The starting design was a 92-residue minibinder that laid its first strand along an exposed strand of ferrous iron transport protein A from Clostridiaceae, with its first helix resting alongside. No binding was measured: all the structures and outcomes here came from computational prediction.

Target sequence: MSLYTMKKKCQCIIESLPEVPLLDAMGFRKGQCIAIKTKQPFGGPVVVSIGNRSFALARELAEQIIVKEDA

Starting binder: SKLEAIIAKAEEILGGKEPIIFLFDEYFIIIDADPEKLKDADIKIGNGDDKELAKKYPFFAKRDKKTGEYHVISLSKSKQDKAKELVAILNS

The predicted pose of the binder on its target:
Amino acid sequence: MSLYTMKKKCQCIIESLPEVPLLDAMGFRKGQCIAIKTKQPFGGPVVVSIGNRSFALARELAEQIIVKEDA
Amino acid sequence: SKLEAIIAKAEEILGGKEPIIFLFDEYFIIIDADPEKLKDADIKIGNGDDKELAKKYPFFAKRDKKTGEYHVISLSKSKQDKAKELVAILNS
Repeated sequence: MSLYTMKKKCQCIIESLPEVPLLDAMGFRKGQCIAIKTKQPFGGPVVVSIGNRSFALARELAEQIIVKEDA
Repeated sequence: SKLEAIIAKAEEILGGKEPIIFLFDEYFIIIDADPEKLKDADIKIGNGDDKELAKKYPFFAKRDKKTGEYHVISLSKSKQDKAKELVAILNS
């Protein structure tokens, strides 16, 4: 499922993502566990965390990241 | 690491505040942790004039699609040295 469709306060594991060097540099990699912190009600960016670091991902980018709910 | 260097420089630009790094296709933008500033960022950045939008953020960089390198869209004189350091890290 797309990262953008995940509910807030859920955790997930990245299954695939676009080949963007900046994403890799920020720690977004296949197998990485991320947490959904907030979502805007009108289709704005999604805020996620990796460890203690927060990132705001634009909708276009978040829609390209495929995740699985953390079992 | 590169990520740690980016975060450290971003915090320095914000005067010690924890940054929110906003990622949008070809943009790298530092936003402080104010929810009101984040509220419309996706829409404004996607539809606005880059030079005018860049004046509203502590750091606003765009990737050149041909070279893959980031460059700062607008530099204030007081932020120029720190911005140059951060963009150098981004392009390293």

Binder I21 and L23 formed backbone hydrogen bonds with target A56, and L23 also with A58. Their side chains lay against target M26 and F55 (I21) and L57 (L23), while binder F22 covered target P45, A56 and A58. Binder F24, in the following loop, also met A58. From the first helix, L3 and I6 leaned on target M26, with L3 reaching R53 as well. Binder F28 and Y70 sat against L22 on a target helix.

The first candidate, F28R, ranked higher and became the working design. On the binder's second strand, the phenylalanine had rested against target L22, which the arginine only grazed. However, binder I29 now met L22 and binder E26 reached target V20. Giving up the ring may have let its neighbours settle closer to the target.

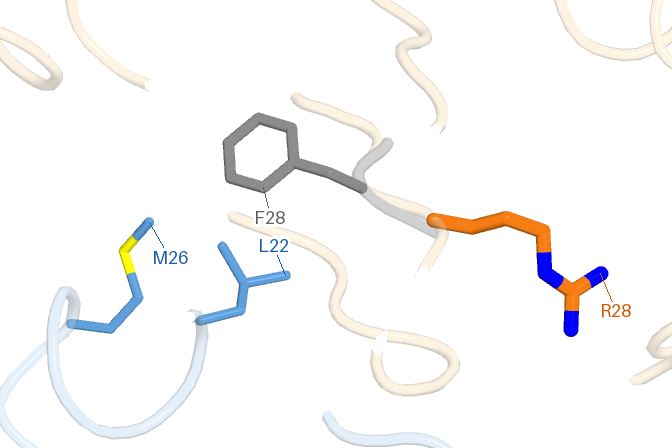
F28R near target L22 and M26, with the old side chain in gray, the new one in orange and target residues in blue. In every panel, a dashed line is a polar contact in that particular model; the discussion ignores those that don't recur across predictions.

I21F/K44L came out far behind in the prediction and was dropped. The model could not place this binder reliably, so there were no new contacts to read. Binder I21 had fitted against target M26 and F55 while its backbone paired with S54 and A56, whereas K44, in the second helix, had no lasting contact. That made the bulkier ring at 21 the likelier suspect, though this pair could not prove it.

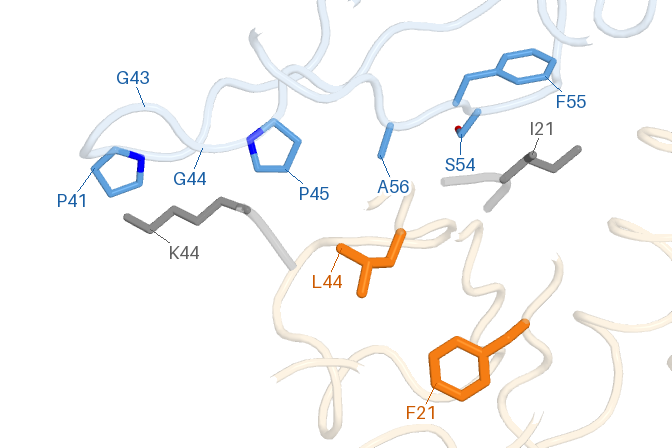
I21F/K44L laid onto the earlier pose, with target G44, P45, S54, F55 and A56.

With I6T/L23Y, the predicted effect was strongly negative, and again no dependable binding mode emerged. Binder I6 had only skimmed target M26, but L23 had been nestled among target L22, M26 and L57. A tyrosine there may have been too large and too polar, although the threonine could also have unsettled the first helix.

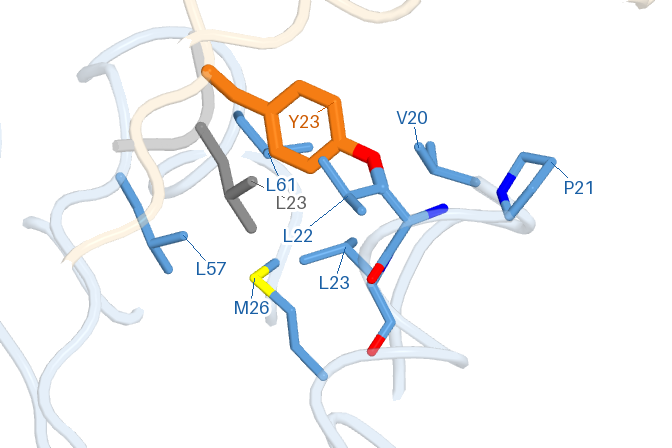
L23Y among target L22, L23, M26, L57 and L61.

E4D/D42E outperformed the working design in silico and replaced it. In the first helix, E4 had hardly reached target R53, while the shorter aspartate formed a salt bridge with it. In the second helix, D42 had made no consistent contact, while the longer glutamate lay along target G44, P45 and A58 and hydrogen-bonded to the backbone of R59. Both swaps kept the charge, so reach and geometry probably mattered, but their shares of the gain could not be separated.

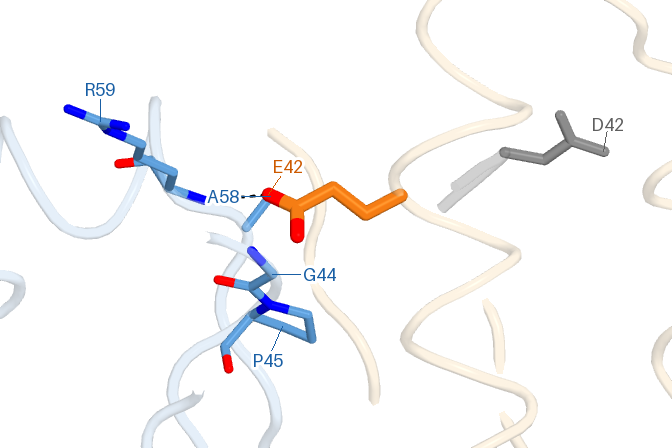
D42E beside target G44, P45, A58 and R59, with the old binder laid onto the new pose.

D25E was predicted to weaken binding sharply and was discarded. The aspartate, in the loop after the binder's first strand, had lightly brushed target L22 and L61. One more methylene put the carboxylate close to target E60, so repulsion between like charges was a plausible cause. Even a conservative swap can carry a charge somewhere unfavourable.

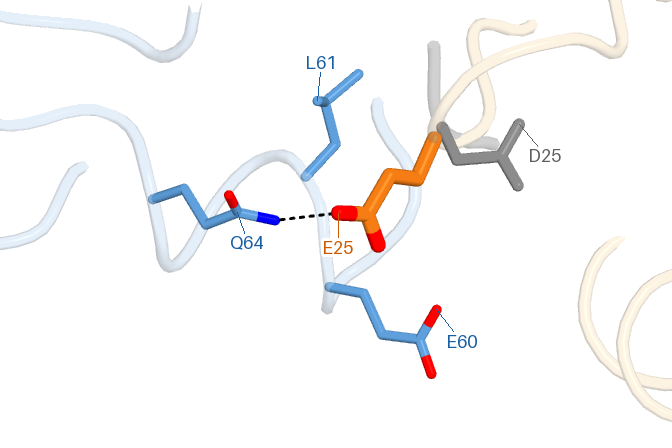
D25E near target E60, L61 and Q64.

F22L/L23P/E42N ranked far lower, and the complex could not be modelled with confidence. The mutations removed the binder ring lying over target A56 and A58, the leucine paired with those residues, and the glutamate that reached R59. Proline has no backbone NH to donate and fits poorly within a strand, so it could well have broken the pairing, though it was not tested alone.

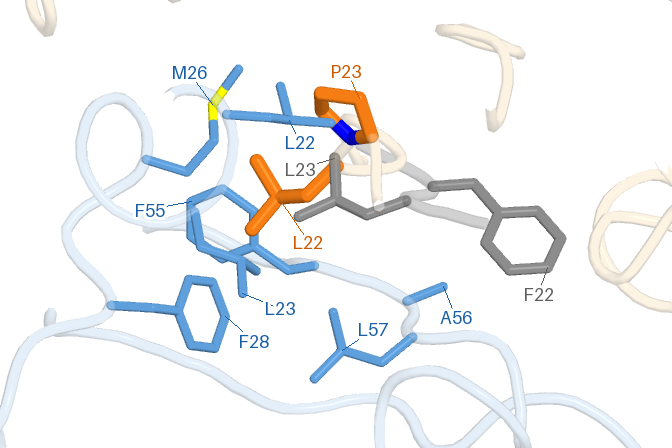
L23P and F22L laid onto the earlier pose, with target L22, M26, F55, A56 and L57.

F24W/L38Y underperformed badly in silico. Binder F24 had made slight contact with target A58 and L61, and L38, in the second helix, with P45 and A56. The tryptophan settled against target V20 and L61, and Y38 made a hydrogen bond to Q40 involving backbone. But the binder shifted, costing I20 its contact with target S54 and I21 its backbone bond there. The larger rings seemed to gain their contacts at the expense of strand pairing.

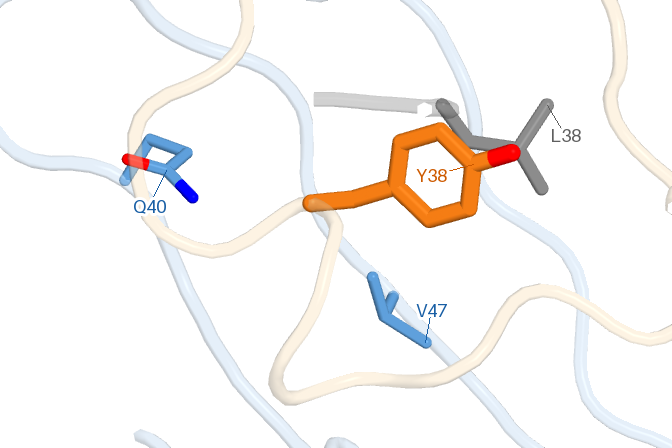
L38Y near target Q40 and V47, with the old binder laid onto the new pose.

The predicted effect of E11K/F24H/A41I was positive, and all three mutations were carried forward. Binder H24 sat more fully against target A58 than the phenylalanine had, and I41 just reached target P45, which the alanine had not. Position 11 stayed off the interface. Meanwhile, binder E26 lost its contact with target V20, and Y70 loosened from target L22. A compact ring may have suited the loop, but the contacts did not clearly account for the gain.

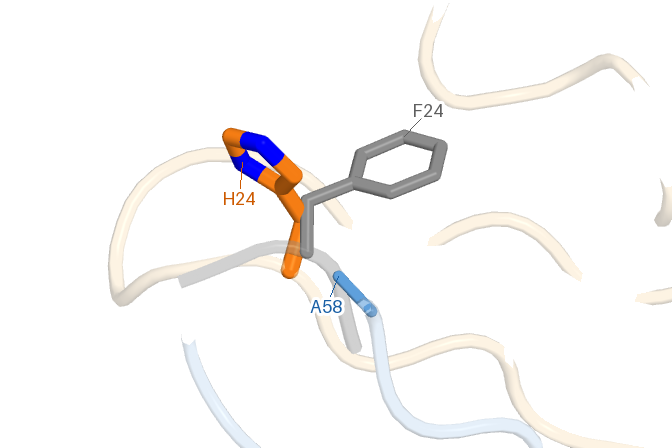
F24H next to target A58.

F22Y/F60Y/I73V came out ahead in the prediction and became the working design. Binder Y22 covered target P45, A56 and A58 just as the phenylalanine had, and positions 60 and 73 had no regular contact before or after. The site evidently accepted a hydroxyl on the ring, but the contacts left the improvement unexplained.

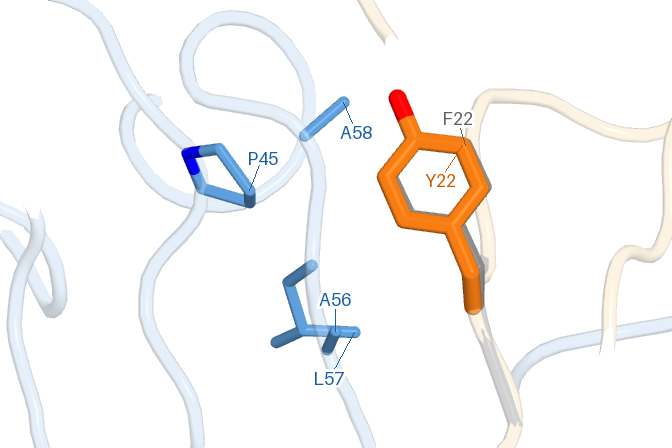
F22Y over target P45, A56, L57 and A58.

I21F on its own ranked far lower. The phenylalanine kept the isoleucine's contacts with target M26 and F55 and its backbone bonds to S54 and A56. The losses were elsewhere: binder D4 gave up its salt bridge to target R53, L23 left M26, and E42 lost its bond to R59. The ring probably took up too much room and pried the surrounding interface loose.

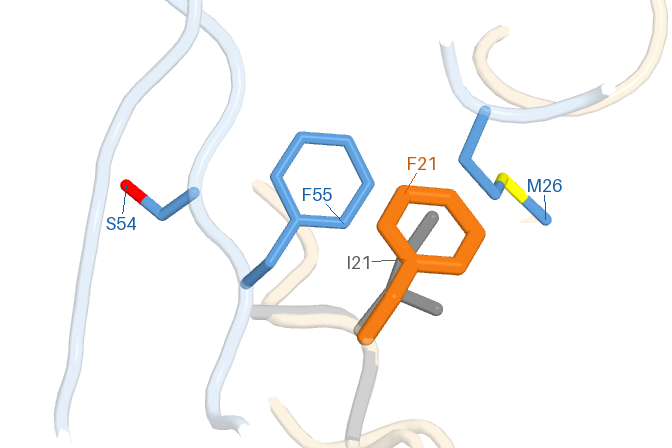
I21F beside target M26, S54 and F55.

D4R/I6F/I21L was predicted to weaken binding and was not kept. Binder L21 preserved the isoleucine's contacts, and F6 pressed more fully on target M26 than I6 had. At position 4, however, the salt bridge gave way to a positive charge beside target R53. That reversal was the most obvious liability, although the other mutations could have contributed.

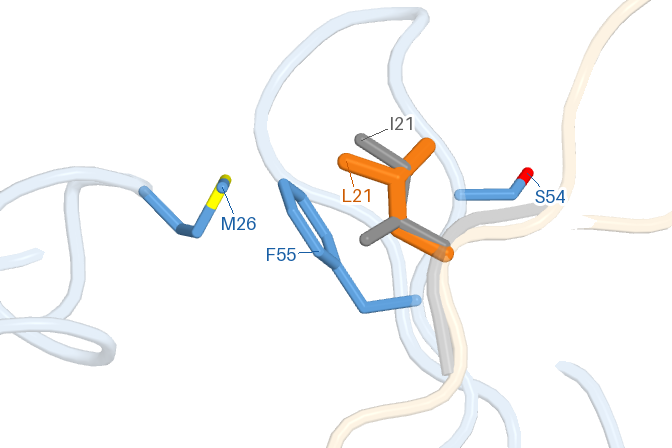
I21L, from D4R/I6F/I21L, beside target M26, S54 and F55.

Y22L/E42N fell far behind in the prediction. Binder L22 retained target A56 but lost the tyrosine's contacts with P45 and A58. N42 hydrogen-bonded to the backbone of target G43, giving up the glutamate's hold on P45, A58 and R59. Binder I41 moved closer to P45, but both new side chains appeared too small to cover this patch as before.

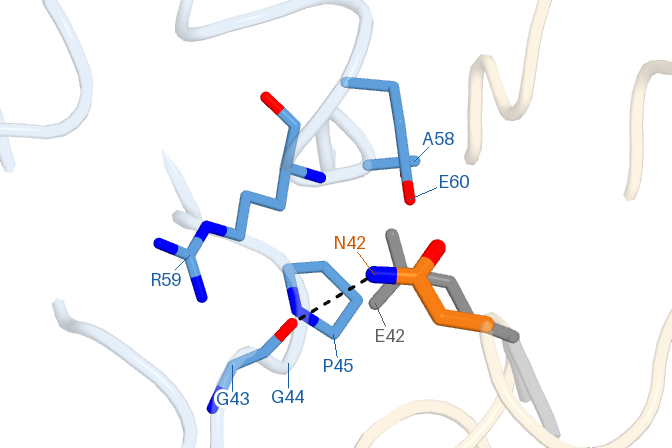
E42N near target G43, G44, P45, A58 and R59.

For I7K/I21V/Y70E the predicted effect was heavily negative, with no trustworthy placement of the binder. Binder I7 had lain against target R53, I21 against M26 and F55, and Y70 at the fringe of L22. A lysine near an arginine, a smaller side chain in the central strand and an acid near a leucine were all plausible problems, and none could be singled out.

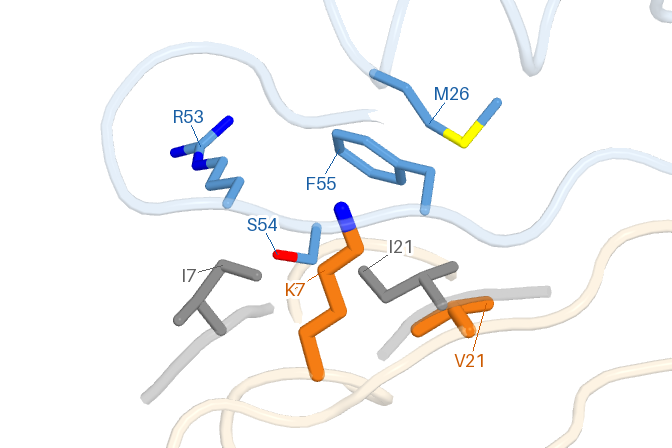
I21V and I7K near target M26, R53, S54 and F55.

R28F/P35D/L38F ranked lower despite adding contacts. Binder F28 returned to target L22, which R28 no longer touched, and F38 spread from target A56 onto Q40, P45 and V47. Binder L23 also gained target F55, and H24 a hydrogen bond to E60. D35 lost only the proline's faint touch on target Q40. The contacts did not explain the decline, though it agreed with the earlier preference for arginine at 28.

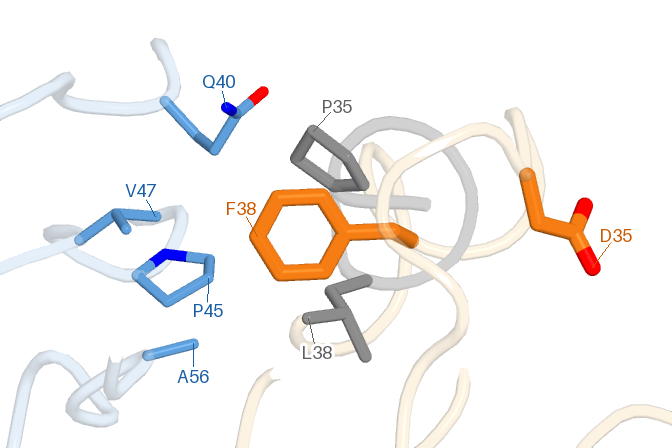
L38F and P35D near target Q40, P45, V47 and A56.

L3E/D4E also underperformed in silico. Binder L3 had rested on target M26 and R53; E3 stayed against M26 and took over the salt bridge to R53, which E4 scarcely reached. Binder L23 lost contact with M26. Moving the acid thus kept a bridge but put a charge beside the methionine, where leucine was probably the better partner.

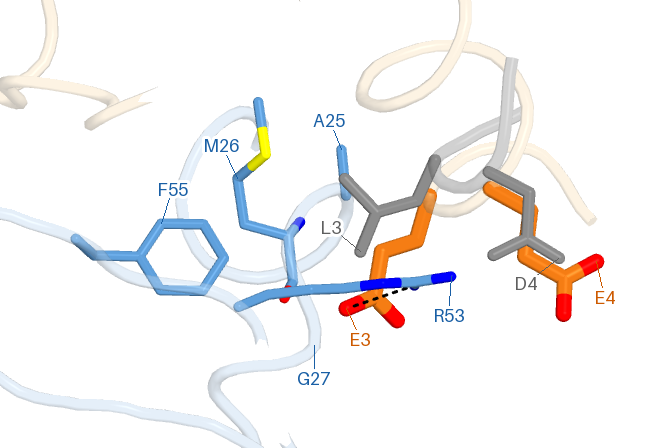
L3E/D4E near target A25, M26, R53 and F55.

I21L/Y70W was predicted to strengthen binding and was adopted. Binder L21 kept the contacts with target M26 and F55 and the backbone pairing. On the fourth strand, W70 lay firmly against target L22, which the tyrosine had only grazed. The broader ring was the visible gain, though the leucine may have helped too. Its presence here also suggested that it had not been the main problem in D4R/I6F/I21L.

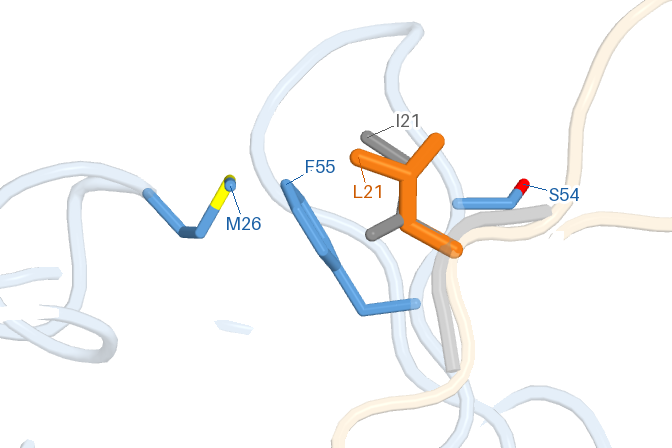
I21L, from I21L/Y70W, beside target M26, S54 and F55.

I6F/L23S/L90F ranked far lower and was set aside. Binder S23 kept the backbone bonds to target A56 and A58 but lost the leucine's contacts with target L22, M26 and L57. Position 6 lost its light touch on M26, and position 90, in the last helix, traded a similar one for glancing contacts with target L22 and A25. Binder I20 came away from target S54, F55 and A56, while E26 reached V20 and L38 reached P45 and A56. Emptying the hydrophobic site at 23 was the likeliest cause, suggesting that backbone pairing alone was not enough.

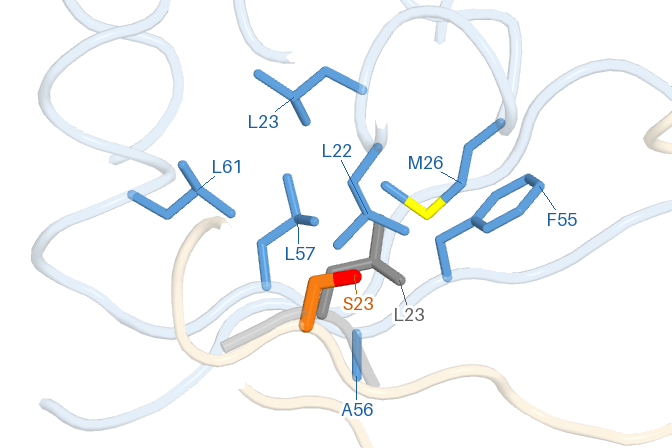
L23S among target L22, L23, M26, L57 and L61.

The best design was therefore the one produced by I21L/Y70W, carrying E4D/E11K/I21L/F22Y/F24H/F28R/A41I/D42E/F60Y/Y70W/I73V relative to the start. It ranked far higher than the starting design, and its interface was predicted with confidence.

Final binder: SKLDAIIAKAKEILGGKEPILYLHDEYRIIIDADPEKLKDIEIKIGNGDDKELAKKYPFYAKRDKKTGEWHVVSLSKSKQDKAKELVAILNS

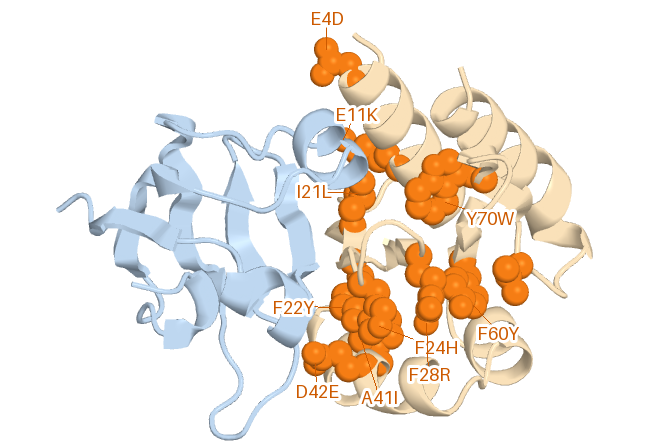
The final complex, with the target in pale blue, the binder in pale orange and the side chains that differ from the start as orange spheres.

Overall, the predictions favoured a binder strand, residues 20 to 23, running along target S54 to A58 with its backbone pairing intact. They favoured leucine or isoleucine at 21 against target M26 and F55, tyrosine or phenylalanine at 22 over P45, A56 and A58, and leucine at 23 among target L22, M26 and L57. Around that core, the best design had L3 on target M26, D4 and I7 on R53, H24 on A58, E42 reaching the R59 backbone, and I29 and W70 on target L22, with arginine preferred over phenylalanine at 28. Many of these preferences came from combined mutations and remained tentative.

The clearest things to avoid, each tested alone, were phenylalanine at 21 and glutamate at 25, near target E60. Combined mutations also argued against replacing L23, shrinking 22 and 42, putting positive charge near target R53, and adding rings at 38. Extra contacts at the rim did not pay off in the predictions when the central strand lost its fit.